Student: What are we starting from?

Tutor: The target is a DUF1292 domain-containing protein from Paenibacillus, and the binder is a nanobody, numbered sequentially along its chain. Structures and binding effects alike are computed, not measured.

Student: So these are the sequences.

Target: MTEQNSSQELKEVHIQQAQMTRDENGAYLGQVVFGVDGQSSIYEITFHSKKGKEWDYSLHFAGEPRLEEEMLQMDSWIEENDDLFDYLLDAAWSKLPE

Starting nanobody: QVQLVESGGGSVQAGGSLRLSCVASGDVSSIYRIGWFRQAPGKEREGVAALILPIGIVYYADSVKGRFTVSLDNAKNTVYLQMNSLKPEDTALYYCAANVERSWGSPFSLDYDYWGQGTQVTVSA

Structure prediction before any mutation:
Amino acid sequence: MTEQNSSQELKEVHIQQAQMTRDENGAYLGQVVFGVDGQSSIYEITFHSKKGKEWDYSLHFAGEPRLEEEMLQMDSWIEENDDLFDYLLDAAWSKLPE
Amino acid sequence: QVQLVESGGGSVQAGGSLRLSCVASGDVSSIYRIGWFRQAPGKEREGVAALILPIGIVYYADSVKGRFTVSLDNAKNTVYLQMNSLKPEDTALYYCAANVERSWGSPFSLDYDYWGQGTQVTVSA
Repeated sequence: MTEQNSSQELKEVHIQQAQMTRDENGAYLGQVVFGVDGQSSIYEITFHSKKGKEWDYSLHFAGEPRLEEEMLQMDSWIEENDDLFDYLLDAAWSKLPE
Repeated sequence: QVQLVESGGGSVQAGGSLRLSCVASGDVSSIYRIGWFRQAPGKEREGVAALILPIGIVYYADSVKGRFTVSLDNAKNTVYLQMNSLKPEDTALYYCAANVERSWGSPFSLDYDYWGQGTQVTVSA
């Protein structure tokens, strides 16, 4: 049988924590802890926006293990895939207190 | 141009299972993502699950996590939604949808290029 075994392996994104708060200047500060199938590393992504329209982010390990090859892949996925970025941002945004 | 046809809907009792299929035809190599959506009577259409084909990442709505599973059969151009532990609140018309070449924003936004006609799922108490 060929090495292509049929189906593409699918990787679920797992949200472990999500929050969104506002600082003293009214800016938005978001945080999501997440992992993805196929990786051992767990990540923290933080989001910042002054007005809730344009967002900056930073990506960090959320503990052990800290596999740098996995971080490079995750950083690439987030930069190249707006759906992943927005999925994570929406998870944080949904936690914003009313 | 892409055509999508859902099948596999039906009636089951709570706790039951169903598997939906979404068969894609036409320019299928251009499909970037496939989404499963549902619309219950009197409610807005909502995202259930989505698959990003180039990287193989799948997303689930919180209400279905752990109960629904997406799988893909590339040879048949078919995406499946396995629905287990069904609840009456899962009753809805289920749609698959596709974006081609690229997409903007959340995988659960309704901004998809192509939609199927839907398949009805009814879960009785």

How does the nanobody sit?

Tutor: Its CDR2 runs alongside a target strand, with G56 and V58 making backbone hydrogen bonds to the target's K11 and, for V58, V13. The binder's Y59 lies against target V13, D83, L84 and Y87. From CDR3, S106, P107 and F108 meet the helical surface around target Y87. This is our baseline, the best design so far, on which each mutant is built.

Student: What does Y59W/P107A do?

Tutor: Predicted affinity falls. Tryptophan still rests on the target helix but lacks tyrosine's hydrogen bonds to D83 and the L84 backbone, while the smaller A107 lets go of target D83 and Y87. Either loss could matter.

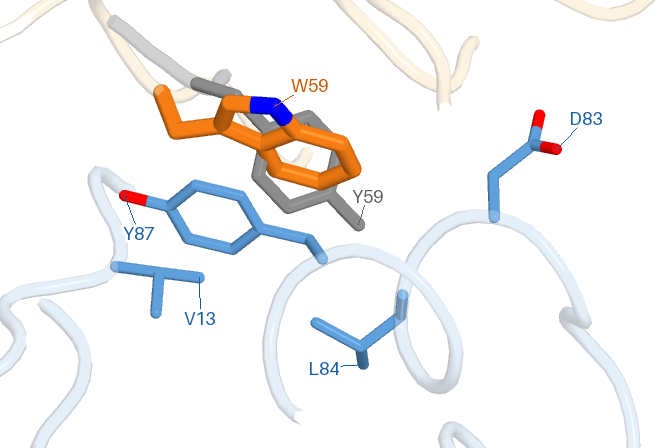
Y59W beside target V13, D83, L84 and Y87, with the old side chain gray, the new one orange and target residues blue. Dashes in these pictures mark polar contacts in a single prediction; the description keeps to bonds found in a majority of the models.

Student: And I52V/P54D/I57L?

Tutor: Computed binding goes up, and this becomes the baseline. L57 keeps isoleucine's contacts with target K11 and W77 and adds V13. V52 and D54 only graze the target, and Y59 loses some helix contact. Leucine, branching farther from the backbone, may fit this hydrophobic patch better, though the edits aren't separated.

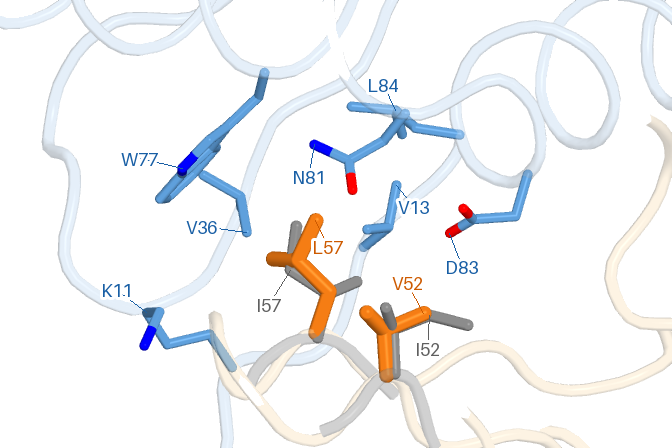
I57L and I52V with target K11, V13, W77 and D83.

Student: How about S29Y/Y59N/P107L?

Tutor: It underperforms badly in silico, with no reliable bound arrangement. S29 was peripheral, so I suspect the other edits: asparagine lacks the reach and ring of Y59, and leucine replaces the rigid proline against target Y87.

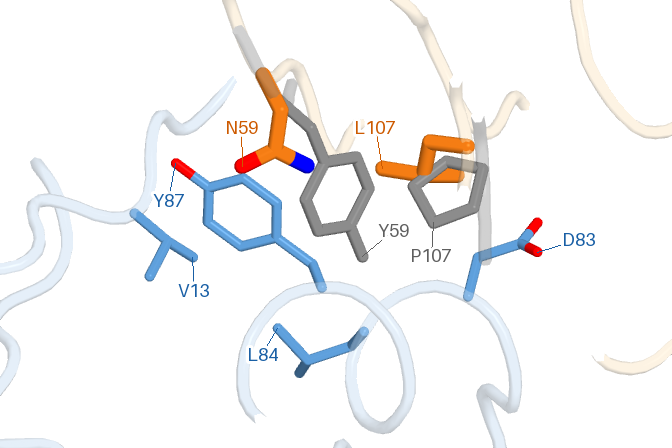
Y59N and P107L near target D83, L84 and Y87.

Student: What happens with R33P/L51I/L57I?

Tutor: Predicted affinity falls steeply, and the nanobody's placement becomes uncertain. The isoleucines reshape side chains that met target L10, V13 and W77. R33 hardly touched the target, but proline there could distort the binder's own backbone.

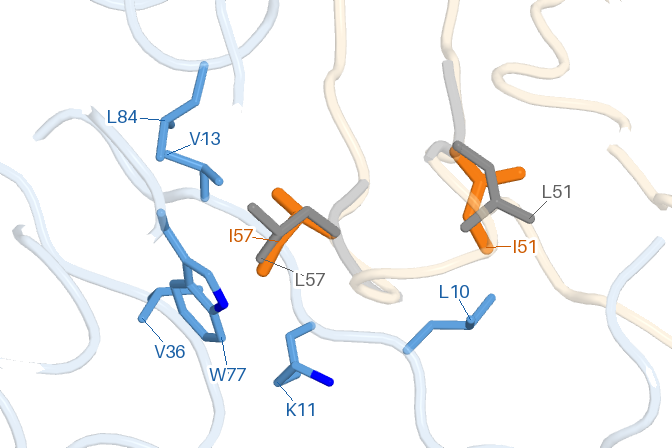
L57I and L51I laid onto the baseline pose, near target L10, V13 and W77.

Student: And Y59I/S106T?

Tutor: Computed binding goes down sharply. I59 touches only target Y87, giving up V13, L84 and the hydrogen bond to D83. T106 loses serine's bonds to target D86 and D90. A new salt bridge from binder R33 to D83 evidently doesn't compensate.

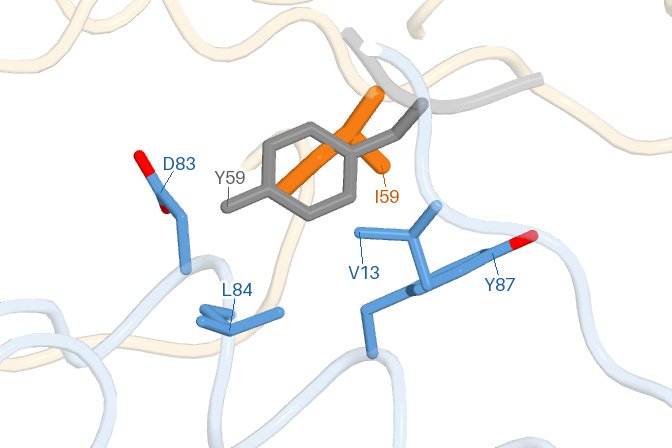
Y59I among target V13, D83, L84 and Y87.

Student: What about I55V/G56I/Y59S?

Tutor: There is a large fall in predicted affinity, and no dependable pose. Binder positions 55 and 56 bonded to target K11 through their backbone, which a branched replacement for glycine might strain. Serine also removes the ring at 59.

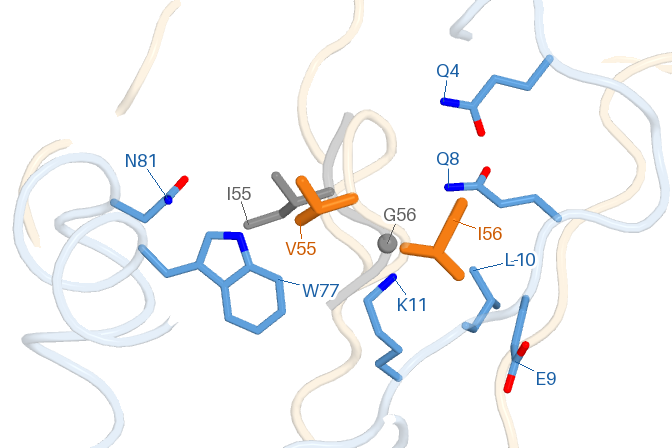
I55V and G56I laid onto the baseline pose, near target L10, K11 and W77.

Student: How does S29A/L53M/G105E fare?

Tutor: It underperforms in silico. A29 stays marginal, and M53 trades a backbone bond to target Q8 for contacts with M1 and N5. E105 loses glycine's backbone bond to target D86 and brings negative charge near D82, D83 and D86, which may repel it.

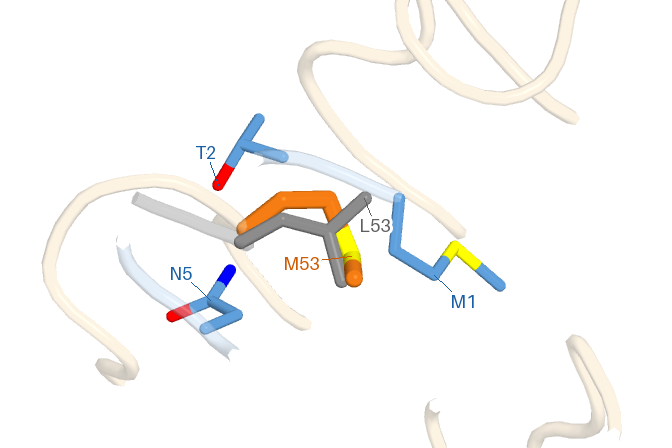
L53M near target M1, T2 and N5.

Student: And Y32G/V58D/S106A?

Tutor: Computed binding goes far down, leaving no trustworthy complex. The edits remove the hydroxyls that bonded to target D83 and D90. They also put a charge where valine lay against target L10, probably a poor setting for aspartate.

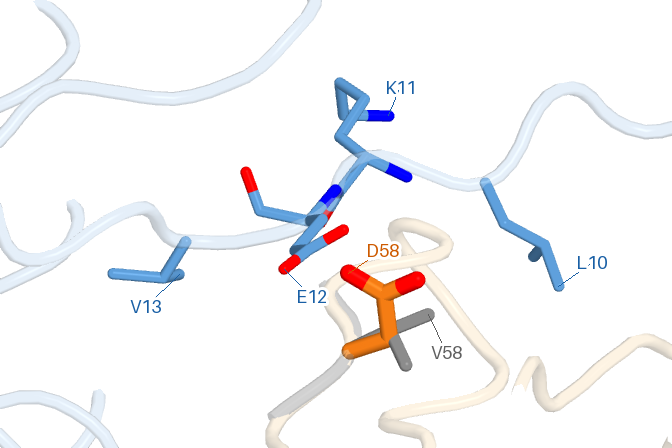
V58D laid onto the baseline pose, beside target L10, K11, E12 and V13.

Student: What comes of L53V/L57V/F108D?

Tutor: Predicted affinity falls heavily, and the binding mode is unresolved. Valine may be too short to span target V13 and W77 as L57 did, while D108 replaces an aromatic partner for target Y87 with an acid near an already acidic helix.

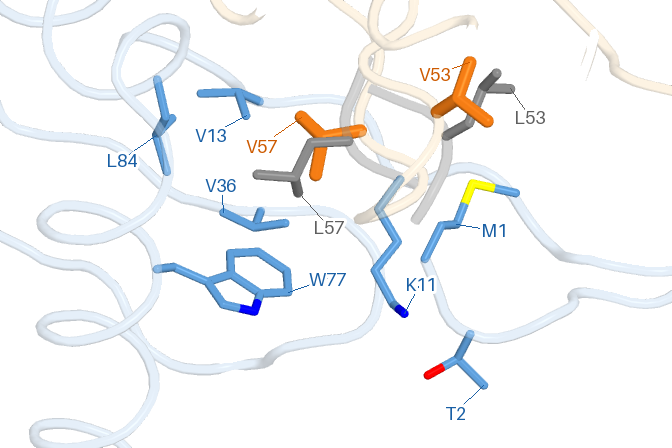
L57V and L53V with target M1, K11, V13 and W77.

Student: And V52Y/Y59M/P107R?

Tutor: This mutant underperforms by a wide margin in silico and finds no convincing pose. Methionine cannot supply Y59's hydrogen bond to target D83, and the much larger residues at 52 and 107 could crowd the same helix.

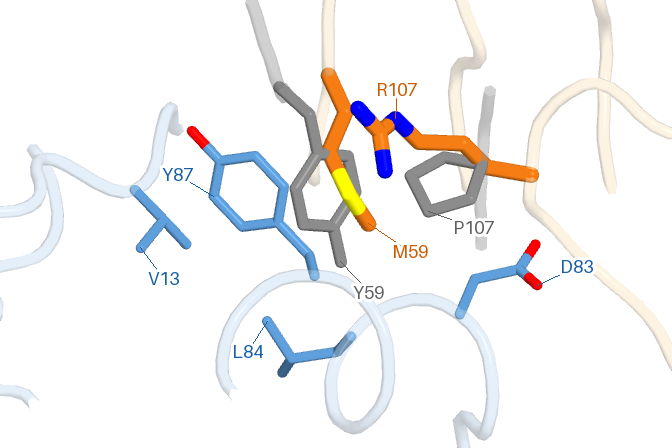
Y59M and P107R near target V13, D83, L84 and Y87.

Student: What about G56P/P107R?

Tutor: Computed binding goes down drastically, without a clear pose. Proline has no backbone NH and restricts the chain where G56 paired with target K11. Arginine might seem suited to the acidic helix, but it sacrifices P107's compact fit against target Y87.

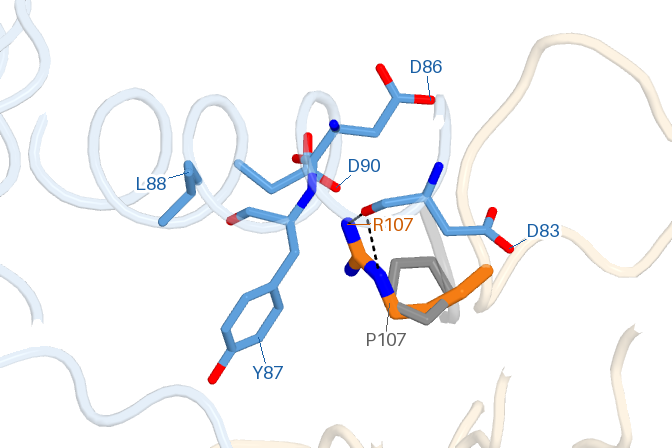
P107R near target D83, D86, Y87 and D90.

Student: How does S29T/L57P/F108M do?

Tutor: Predicted affinity falls a long way, and no placement is credible. Proline removes leucine's reach toward target W77 and may kink the binder segment that pairs with the target strand. The ring against target Y87 disappears too.

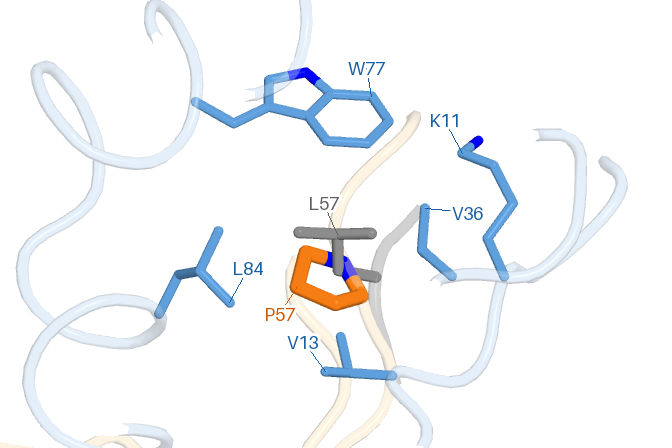
L57P laid onto the baseline pose, near target K11, V13 and W77.

Student: And D54S/L57I?

Tutor: It underperforms in silico. I57 keeps target W77 but loses K11 and V13, while position 54 goes from a glancing contact to nothing steady. Although Y59 regains some helix contact, the result strengthens the case for leucine at 57 without isolating it.

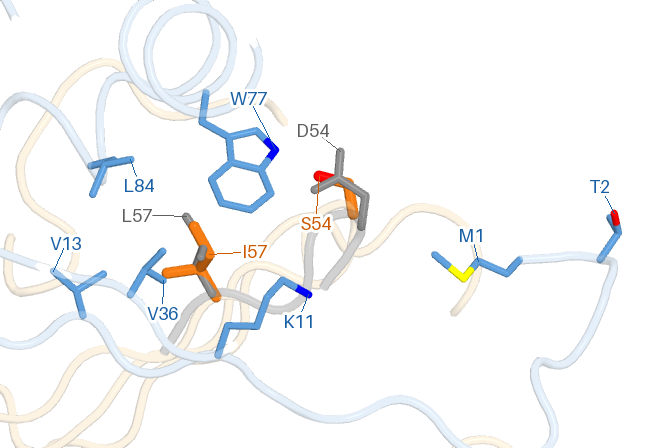
L57I and D54S with target T2, K11, V13 and W77.

Student: What does R33S/I55R/F108K do?

Tutor: Computed binding goes down severely, with no well-defined complex. I55 and F108 lay against the target's aromatic W77 and Y87, and charged replacements probably suit those surfaces poorly, even with acids nearby.

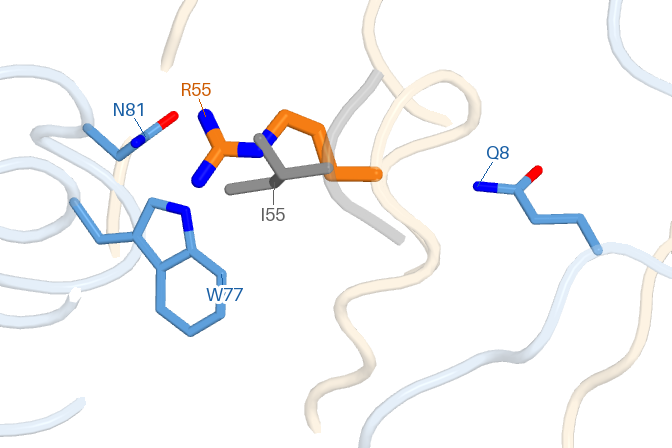
I55R laid onto the baseline pose, near target Q8, W77 and N81.

Student: And G56L/V58A/F108L?

Tutor: Predicted affinity falls markedly. L56 keeps the backbone bond to target K11 and picks up L10, but A58 loses both L10 and its bond to V13. L108 just brushes target Y87, and binder Y59 loses its bond to D83. The strand pairing seems to loosen along with the helix contacts.

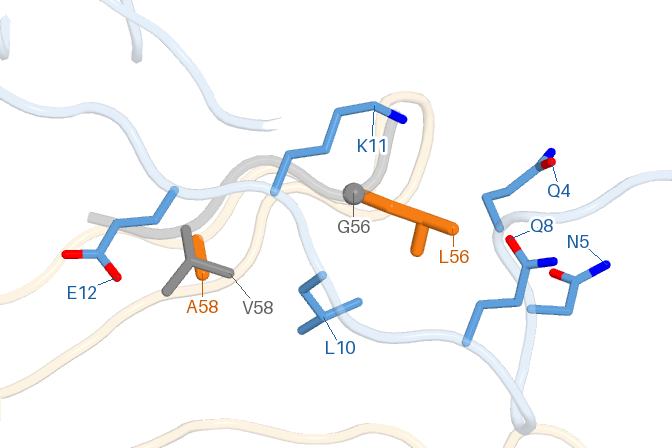
G56L and V58A beside target L10, K11 and E12.

Student: What about W104R/S106N?

Tutor: It outperforms the baseline in silico and replaces it. N106 keeps a hydrogen bond to target D90 but drops the backbone bond to D86, and R104 only skims target D82. Those contacts don't explain the gain. Positive charge near the acidic helix might help, but that is an inference.

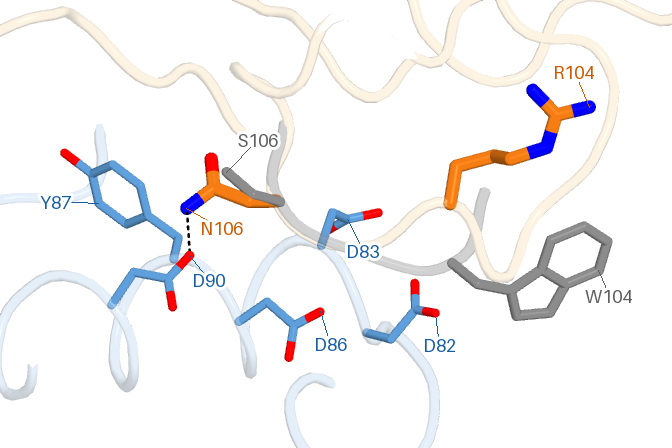
S106N and W104R near target D82, D86 and D90.

Student: And Y32S/G56Q/V58A?

Tutor: Computed binding goes down. S32 loses tyrosine's hydrogen bond to target D83, and A58 no longer touches target L10. Q56 reaches target E9 and L10, and the backbone bonds at 56 and 58 survive, so glycine isn't required for the pairing.

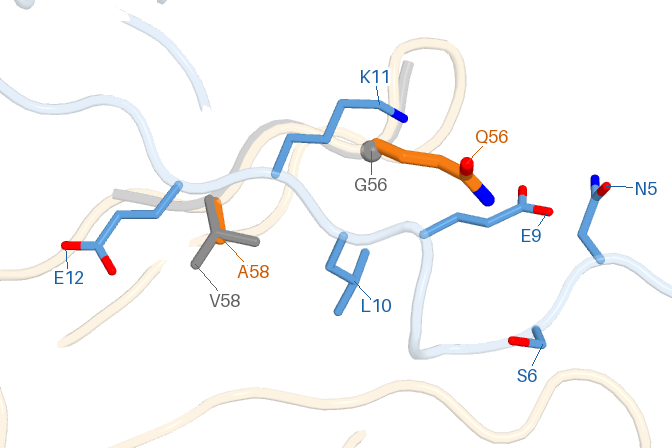
G56Q and V58A beside target E9, L10, K11 and E12.

Student: Which design comes out best overall?

Tutor: The one carrying I52V/P54D/I57L and W104R/S106N. Its predicted affinity is far above the start's, and its modelled interface is confident.

Final nanobody: QVQLVESGGGSVQAGGSLRLSCVASGDVSSIYRIGWFRQAPGKEREGVAALVLDIGLVYYADSVKGRFTVSLDNAKNTVYLQMNSLKPEDTALYYCAANVERSRGNPFSLDYDYWGQGTQVTVSA

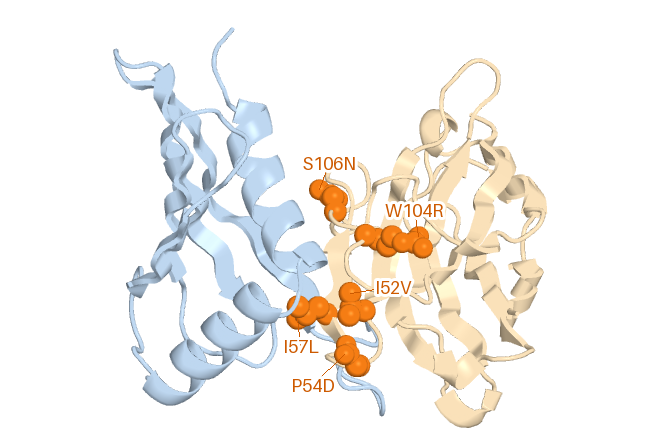
The whole final complex, with the target pale blue, the binder pale orange and side chains that differ from the start as orange spheres.

Student: So what does this target want from a binder?

Tutor: The predictions favor a CDR2 whose backbone pairs with target K11 and V13, with glycine at 56. They favor hydrophobic side chains around it: L51 and V58 against target L10, I55 against W77, and L57 across V13, W77 and L84. On the helix, they favor Y59 for both packing and a hydrogen bond to target D83, Y32 bonding to that same aspartate, P107 against Y87, and a hydrogen-bond donor at 106 for D90.

They disfavor replacing Y59 or P107, putting proline in the paired segment, adding charge at hydrophobic contacts such as 55, 58 and 108, and placing acids beside the acidic helix. Since every mutant combines edits, these remain inferences about individual positions.